# A nanobody on the glycine-rich face of a DUF1450 protein

The surface covered by this nanobody lay on a DUF1450 domain-containing protein from Butyricicoccus. It comprised a short strand, the glycine- and cysteine-rich loop that follows it, one side of a helix, and neighboring loops bearing tyrosines. Nothing was tested at the bench: the structures and all changes in binding were a model's predictions.

Target sequence: MHKVAVKFCGGCNPGYDRGAAYQKIREAVADRAQISLPAEGESYDALLIIRGCTGCPYLYEEIDANERILCVKQDDIPEVIEKIRNL

Starting nanobody: EVQLVESGGGLVQPGGSLRLSCTASGMIRHIDEMGWYRQAPGNQRELAATIDYDGRTRYADSVKGRFTISRDKNTVYLQMNSLKPEDTAVYYCHLFALVRDGDFEEYWGQGTQVTVSS

Predicted complex (target, then binder):
Amino acid sequence: MHKVAVKFCGGCNPGYDRGAAYQKIREAVADRAQISLPAEGESYDALLIIRGCTGCPYLYEEIDANERILCVKQDDIPEVIEKIRNL
Amino acid sequence: EVQLVESGGGLVQPGGSLRLSCTASGMIRHIDEMGWYRQAPGNQRELAATIDYDGRTRYADSVKGRFTISRDKNTVYLQMNSLKPEDTAVYYCHLFALVRDGDFEEYWGQGTQVTVSS
Repeated sequence: MHKVAVKFCGGCNPGYDRGAAYQKIREAVADRAQISLPAEGESYDALLIIRGCTGCPYLYEEIDANERILCVKQDDIPEVIEKIRNL
Repeated sequence: EVQLVESGGGLVQPGGSLRLSCTASGMIRHIDEMGWYRQAPGNQRELAATIDYDGRTRYADSVKGRFTISRDKNTVYLQMNSLKPEDTAVYYCHLFALVRDGDFEEYWGQGTQVTVSS
């Protein structure tokens, strides 16, 4: 089971449901990865950033993760799932 | 069920101030983001201000320096100073929160009217 942290940024695109994206990703990778909110002092295989606005600049570098995976639109979801499954 | 209760809107003269508040209630496990969006007649709903769990704020360029968002637990506030007629809109409270194990949901208030007019 890989450890994946999740962060959400920007809700200014009402046509892109960040919660639905998270749920779809989490369910699709549940056999290989556990996705959770970041906890202080934890290290992660990846940080999933679900970004609702193109103007959200944050990469959350304070979170210790081996790589960052961005989801910025609905069409990104299949690629995000594949990246998490191949960690 | 999650509910958002908005207050603080009204009619104010140009240059005046209003303070909006919105309290989220219900079975909420983690508030990720709260904020205010606004919609003027004939326009799309647009961001006014947001504040996330870490205290990071974002503002529309048109309100920077005049509006201040803050949060105390489940209540978000929008202090609106130096109001202009262009700020006239319905202001909607927005919540992005974990309400069940593993699920994040977005919620919207019913809206509160802000009118800036002589």

Residues are numbered sequentially along each chain, without an antibody numbering scheme. In each round, a script mutated the working design, meaning the best one so far, and the variant was compared with it.

## The charged rim and the aromatic center

Round 1 made D54N in the binder's CDR2, where the aspartate formed a salt bridge with target K7. The variant was predicted to bind much more weakly, and the model could not place it reliably. Asparagine keeps nearly the shape of aspartate without its charge, so the charge was probably what mattered opposite the lysine.

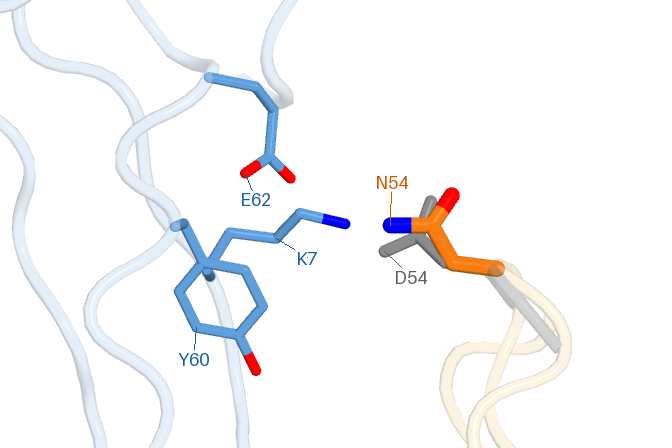
D54N laid onto the earlier pose near target K7, Y60 and E62, with the old side chain gray, the new one orange and target residues blue. The close-ups each come from a single predicted structure, whose polar contacts are dashed; only those that persist from model to model count as bonds in the text.

Round 2 combined R56F with G102Q. Binder R56 in CDR2 lay against target Y58 and Y60 and paired with E62, while the backbone of G102 in CDR3 hydrogen-bonded to target R26. The calculation disfavored the pair and gave no dependable pose. Phenylalanine cannot form a salt bridge, and glutamine restricts the backbone more than glycine does, but either could have been responsible.

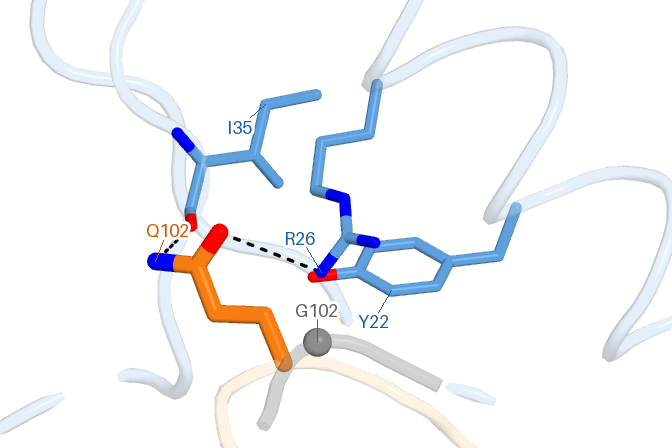
G102Q beside target Y22, R26 and I35.

R58Q, F96E and G102F came together in round 3. Binder R58 in CDR2 hydrogen-bonded to the backbone of target G55, F96 in CDR3 rested on target F8, R18 and G19, and G102 made its backbone bond to R26. Predicted binding fell sharply, leaving the pose unresolved. A carboxylate in place of a ring against target F8 was a plausible cost, though it was not tested alone.

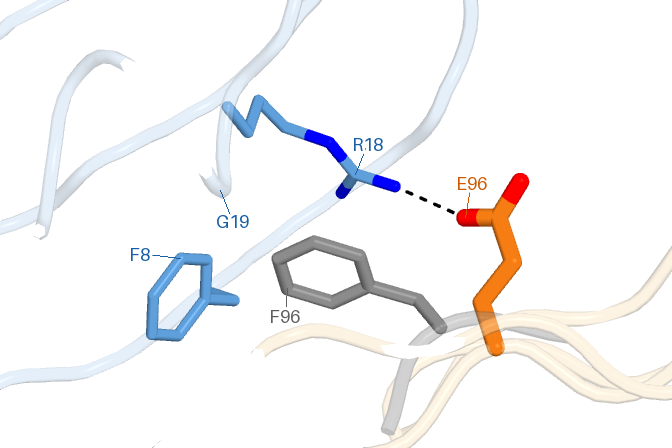
F96E with target F8, R18 and G19.

In round 4, H30I changed a CDR1 histidine touching target L37, and F104Y changed a CDR3 ring nestled among target F8, Y22 and L37. This variant was predicted to bind more weakly, with no settled placement. The added hydroxyl may have suited that nonpolar patch poorly, although the isoleucine could also have contributed.

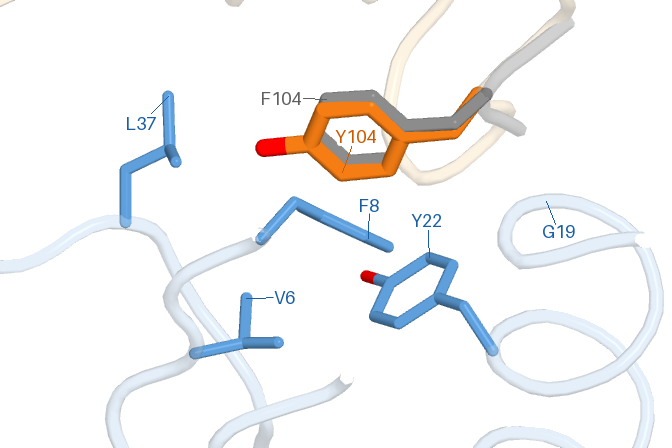
F104Y among target V6, F8, G19, Y22 and L37.

Round 5 introduced E33T and D54Y. Binder E33 in CDR1 paired with target R18 and hydrogen-bonded to the backbone of G11, while D54 paired with target K7. The pair was disfavored by the calculation, and its pose was uncertain. Both mutations removed an acid facing a basic residue, which probably explained the decline.

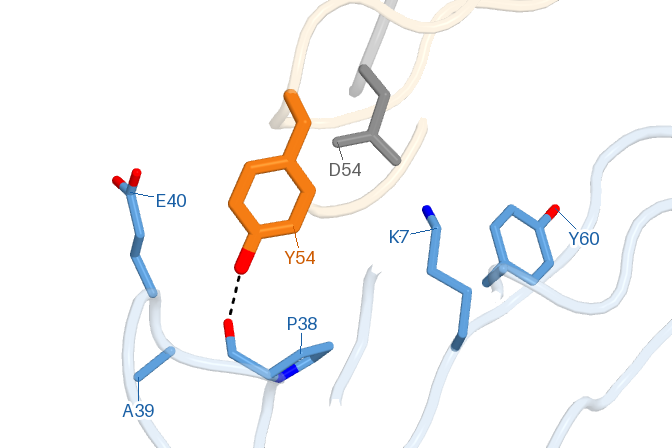
D54Y near target K7, P38, A39, E40 and Y60.

Round 6 changed only the binder ring that met target F8, Y22 and L37, through F104M. Weaker binding was predicted, without a trustworthy pose. Methionine is hydrophobic but flexible, so the patch seemed to need the broad, rigid face of a ring as well as nonpolar character.

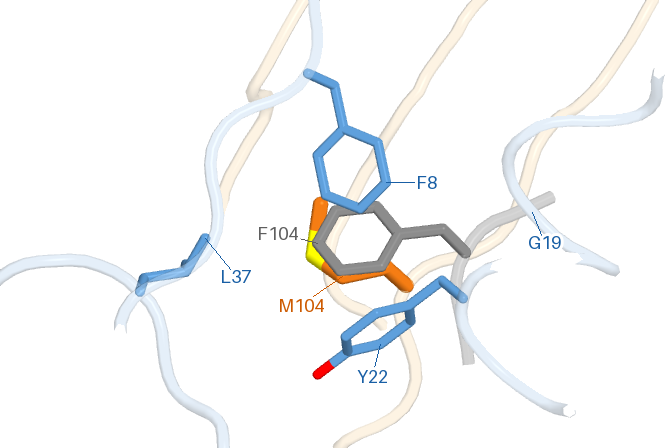
F104M with target F8, G19, Y22 and L37.

Round 7 joined D52G, F96M and D103V. In the binder, D52 grazed target Y60, F96 covered target F8, R18 and G19, and D103 formed a salt bridge with target R26. The calculation disfavored the combination and could not dock it convincingly. A ring and a charge pair were removed together, and their costs could not be separated.

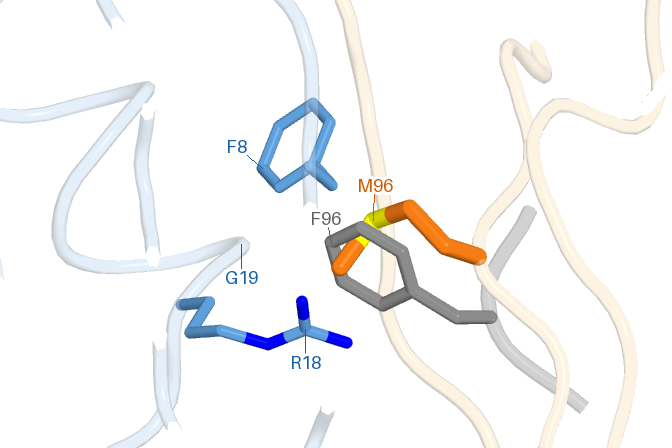
F96M facing target F8, R18 and G19.

In round 8, E33R, D54Q and F96A replaced the binder's partners for target R18, K7 and the F8 patch, respectively. The result was predicted to bind far more weakly, and no reliable pose emerged. Each change had a likely cost: arginine brought a like charge toward R18, glutamine offered K7 no charge, and alanine was too small to cover the patch. The starting nanobody remained the working design.

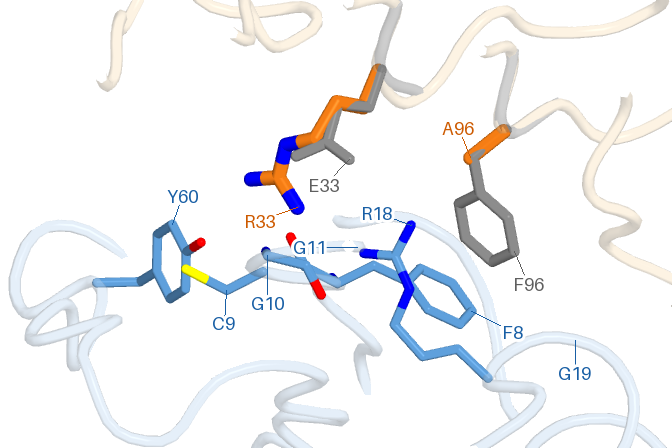
E33R and F96A laid onto the earlier pose, with target F8, C9, G10, G11, R18, G19 and Y60.

## The tyrosine loop and the edges of the helix

Round 9 made D32T, R56I and D101E. Binder D32 in CDR1 leaned on target F8, R56 engaged target Y58, Y60 and E62, and D101 in CDR3 only brushed target R26. The variant was predicted to bind more tightly and became the working design.

Binder T32 kept the F8 contact, I56 retained only Y58, and E101 still scarcely reached R26. Binder T50 gained a contact with target G11, while G102 and D103 lost their bonds to R26. Removing a charge beside the F8 ring may have helped, but the contacts did not readily explain the gain, and no mutation could be credited alone.

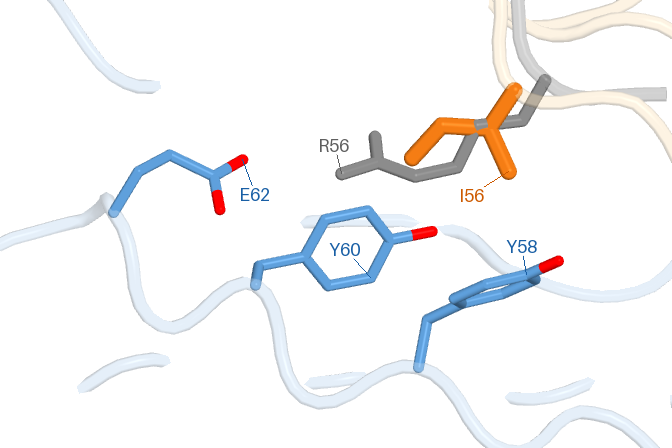
R56I beside target Y58, Y60 and E62.

Round 10 tried I56L, T57Y and F96D. Binder I56 touched target Y58, T57 had no steady partner, and F96 still lay on target F8, R18 and G19. The calculation strongly disfavored this set, whose pose was indeterminate. As in round 3, an acid had replaced the ring, and nearby R18 apparently did not compensate, although the CDR2 changes may have shared the blame.

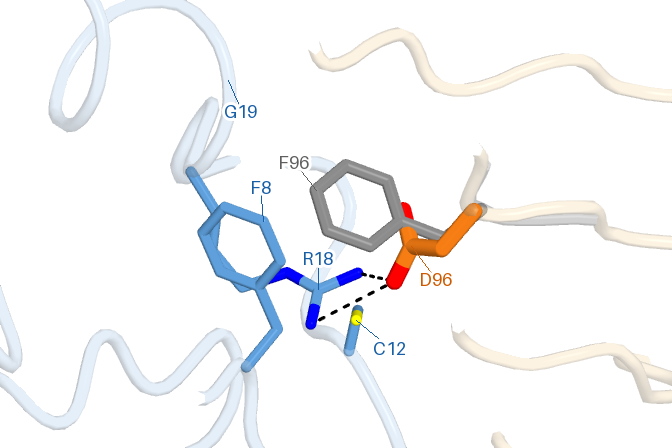
F96D with target F8, C12, R18 and G19.

E106D, alone in round 11, shortened a CDR3 acid that sat near the like charge of target D17. Tighter binding was predicted, and the mutation was carried forward. Binder D106 remained close to D17, while W108 gained a contact with target C12 and T50 lost its contact with G11. The shorter side chain may have eased repulsion or let the interface settle differently, but the like charges were still neighbors.

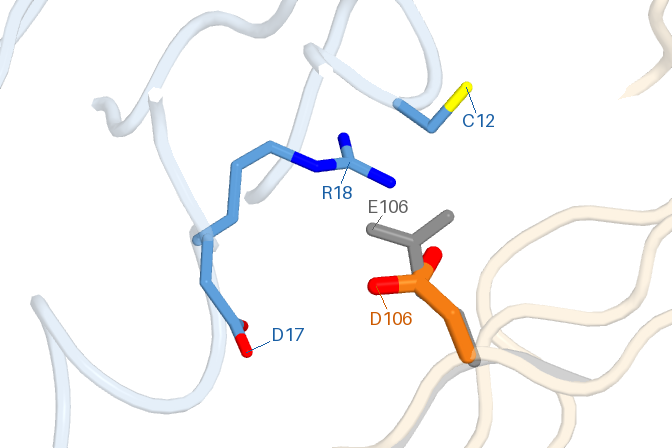
E106D near target C12, D17 and R18.

Round 12 paired D52V, at a binder position in marginal contact with target Y60, with F104Y in the patch of target F8, Y22 and L37. The model predicted much weaker binding and found no credible pose. Tyrosine at 104 had now been disfavored alongside two different mutations, which strengthened the suspicion against its hydroxyl without isolating it.

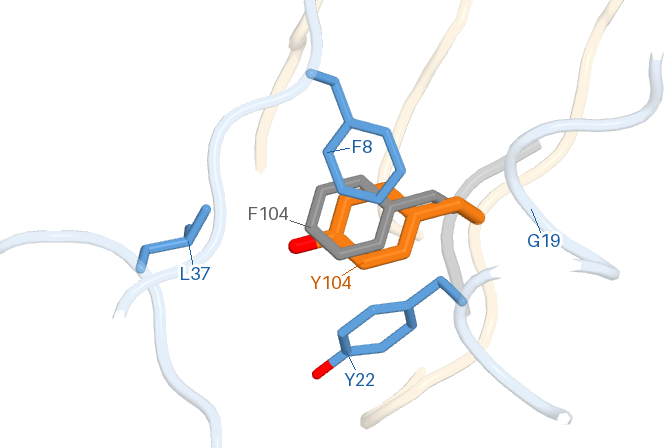
F104Y against target F8, G19, Y22 and L37.

Round 13 brought T32M, R58Q and G102Y. Binder T32 touched target F8; in this working design, R58 only skimmed target G10, T54 and G55, and G102 skimmed target Y22, Q23 and R26. The variant was disfavored by the calculation.

Binder M32 met target L37 instead of F8, and Q58 rested on target C56. Binder Y102 lay against target Y22 and R26, with its backbone bonded to Q23. Meanwhile, binder H30 and F104 both lost L37. The larger side chains may therefore have displaced existing contacts that were worth more than the new ones.

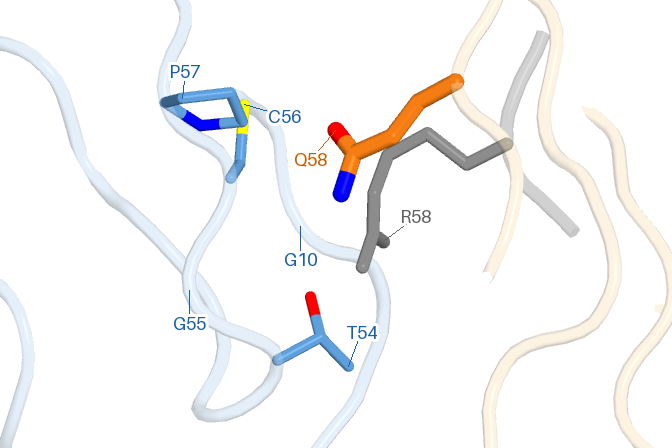
R58Q with target G10, T54, G55, C56 and P57.

In round 14, I56R returned arginine to a binder position whose isoleucine touched target Y58, and T57V changed its neighbor, which lacked a steady contact. This pair was predicted to bind more tightly and entered the working design.

Binder R56 again lay along target Y58 and Y60 and paired with E62, and the backbone of V57 hydrogen-bonded to target Y58. Framework Y37 of the binder gained packing and a hydrogen bond at target G11, while W108 lost C12. Arginine suits such a site because it can lie against rings while reaching an acid, and valine may have steadied an extended backbone. Their shares of the gain were unknown.

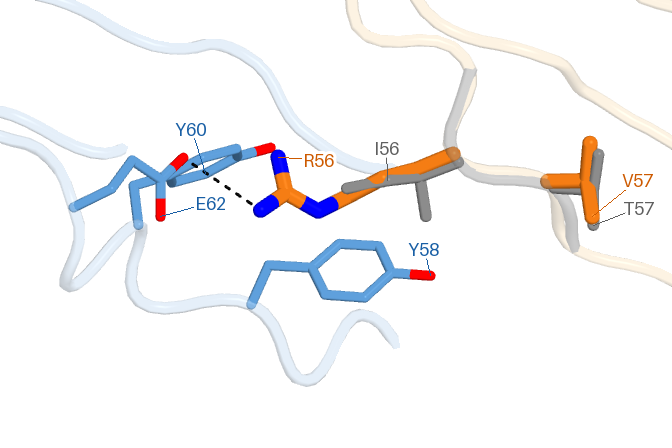
I56R and T57V beside target Y58, Y60 and E62.

## The glycine-rich loops and the F8 patch

Round 15 made R58P. By then, binder R58 hydrogen-bonded to the backbone of target G55 and lay against target C56 and Y58. Predicted binding was much weaker. The proline made only glancing contact with Y58, binder V57 lost its backbone bond, and binder Y37 lost its hold on target G11, although W108 regained C12. Proline probably both removed the arginine's reach and distorted the adjacent backbone.

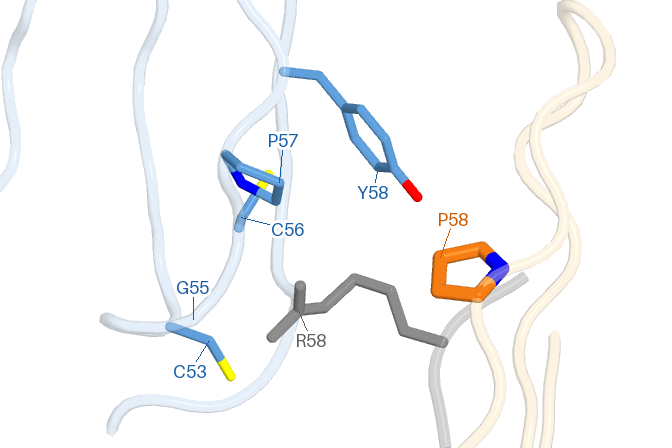
R58P with target C53, G55, C56, P57 and Y58.

F104H followed in round 16, replacing the binder ring set among target F8, Y22 and L37. It was strongly disfavored by the calculation. Histidine kept only F8, and the more distant contacts of binder Y37 with target G11 and binder V57 with target Y58 also disappeared. A smaller, more polar ring apparently failed to fill the patch, and the whole nanobody may have shifted.

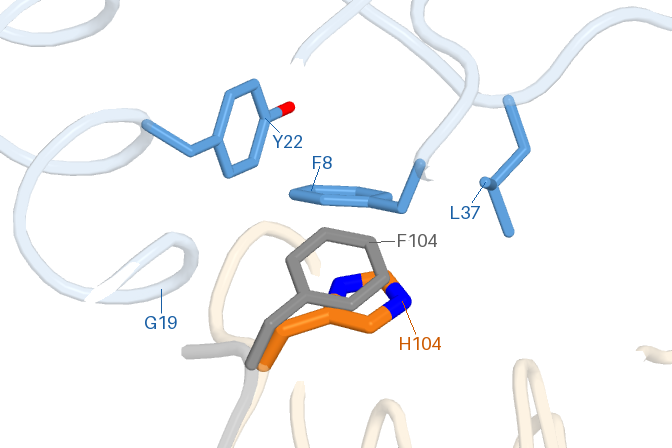
F104H among target F8, G19, Y22 and L37.

Round 17 combined E33D and D54G. Binder E33 paired with target R18 and now hydrogen-bonded to the backbone of G10, while D54 paired with target K7. The variant was predicted to bind far more weakly. Binder D33 kept the salt bridge but lost the backbone bond, and G54 made no lasting contact. Losing the K7 pair could have sufficed, given round 1, so the cost of shortening E33 remained uncertain.

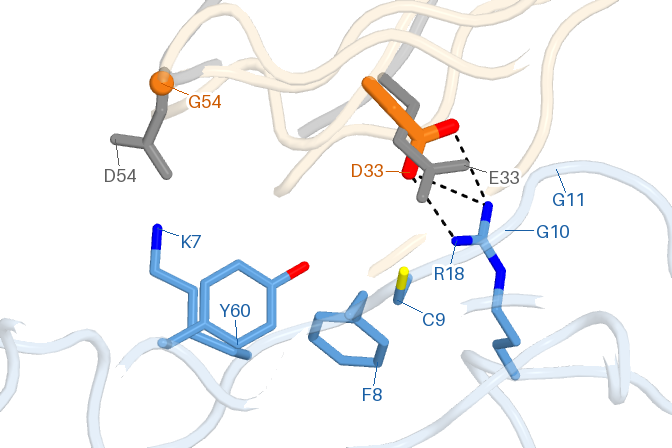
E33D and D54G with target K7, F8, C9, G10, G11, R18 and Y60.

Round 18 tested F96H alone, at the binder ring covering target F8, R18 and G19. The calculation disfavored it by a wide margin. Histidine still met F8 and R18 but no longer G19. Glycine leaves a flat stretch of helix exposed, which a larger, nonpolar ring probably covered better, consistent with every other replacement of F96.

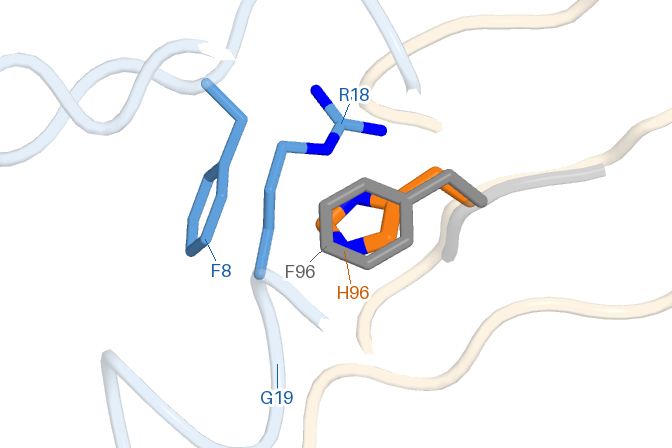
F96H facing target F8, R18 and G19.

## The interface as a whole

The best design overall came from round 14. It differed from the start by D32T, T57V, D101E and E106D, and was predicted to bind much more tightly, with a confidently modelled interface. In that model, binder E101 formed a salt bridge with target R26, and framework L47 touched target C12.

Final nanobody: EVQLVESGGGLVQPGGSLRLSCTASGMIRHITEMGWYRQAPGNQRELAATIDYDGRVRYADSVKGRFTISRDKNTVYLQMNSLKPEDTAVYYCHLFALVREGDFEDYWGQGTQVTVSS

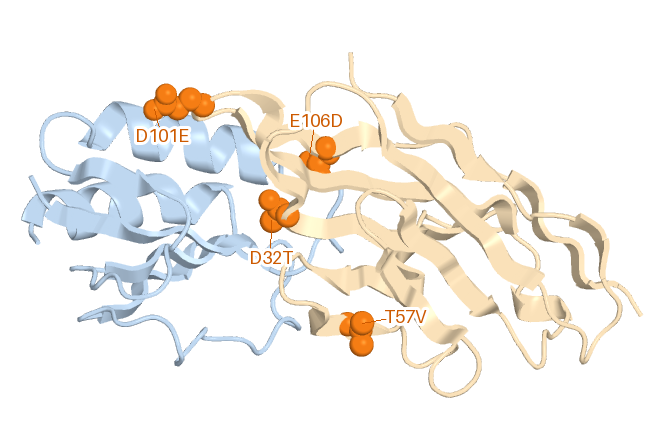
The final complex, with the target pale blue, the binder pale orange and the side chains that differ from the start as orange spheres.

The predictions favored phenylalanine at binder positions 96 and 104, on either side of target F8 and reaching G19, Y22 and L37. Around this center, they favored an acid at 54 for target K7 and, on less direct evidence, glutamate at 33 for target R18 and the glycine-rich backbone. The best design presented arginine at 56 to target Y58, Y60 and E62, and arginine at 58 to target G55, C56 and Y58. Aspartate was preferred to glutamate at 106, near target D17, whereas T32, V57 and E101 were favored only in combinations.

The changes to avoid, by the same predictions, were smaller, more flexible or more polar replacements for either phenylalanine, loss of the charge at 54, and proline at 58. Larger residues at 102 also appeared only in disfavored variants, though never alone.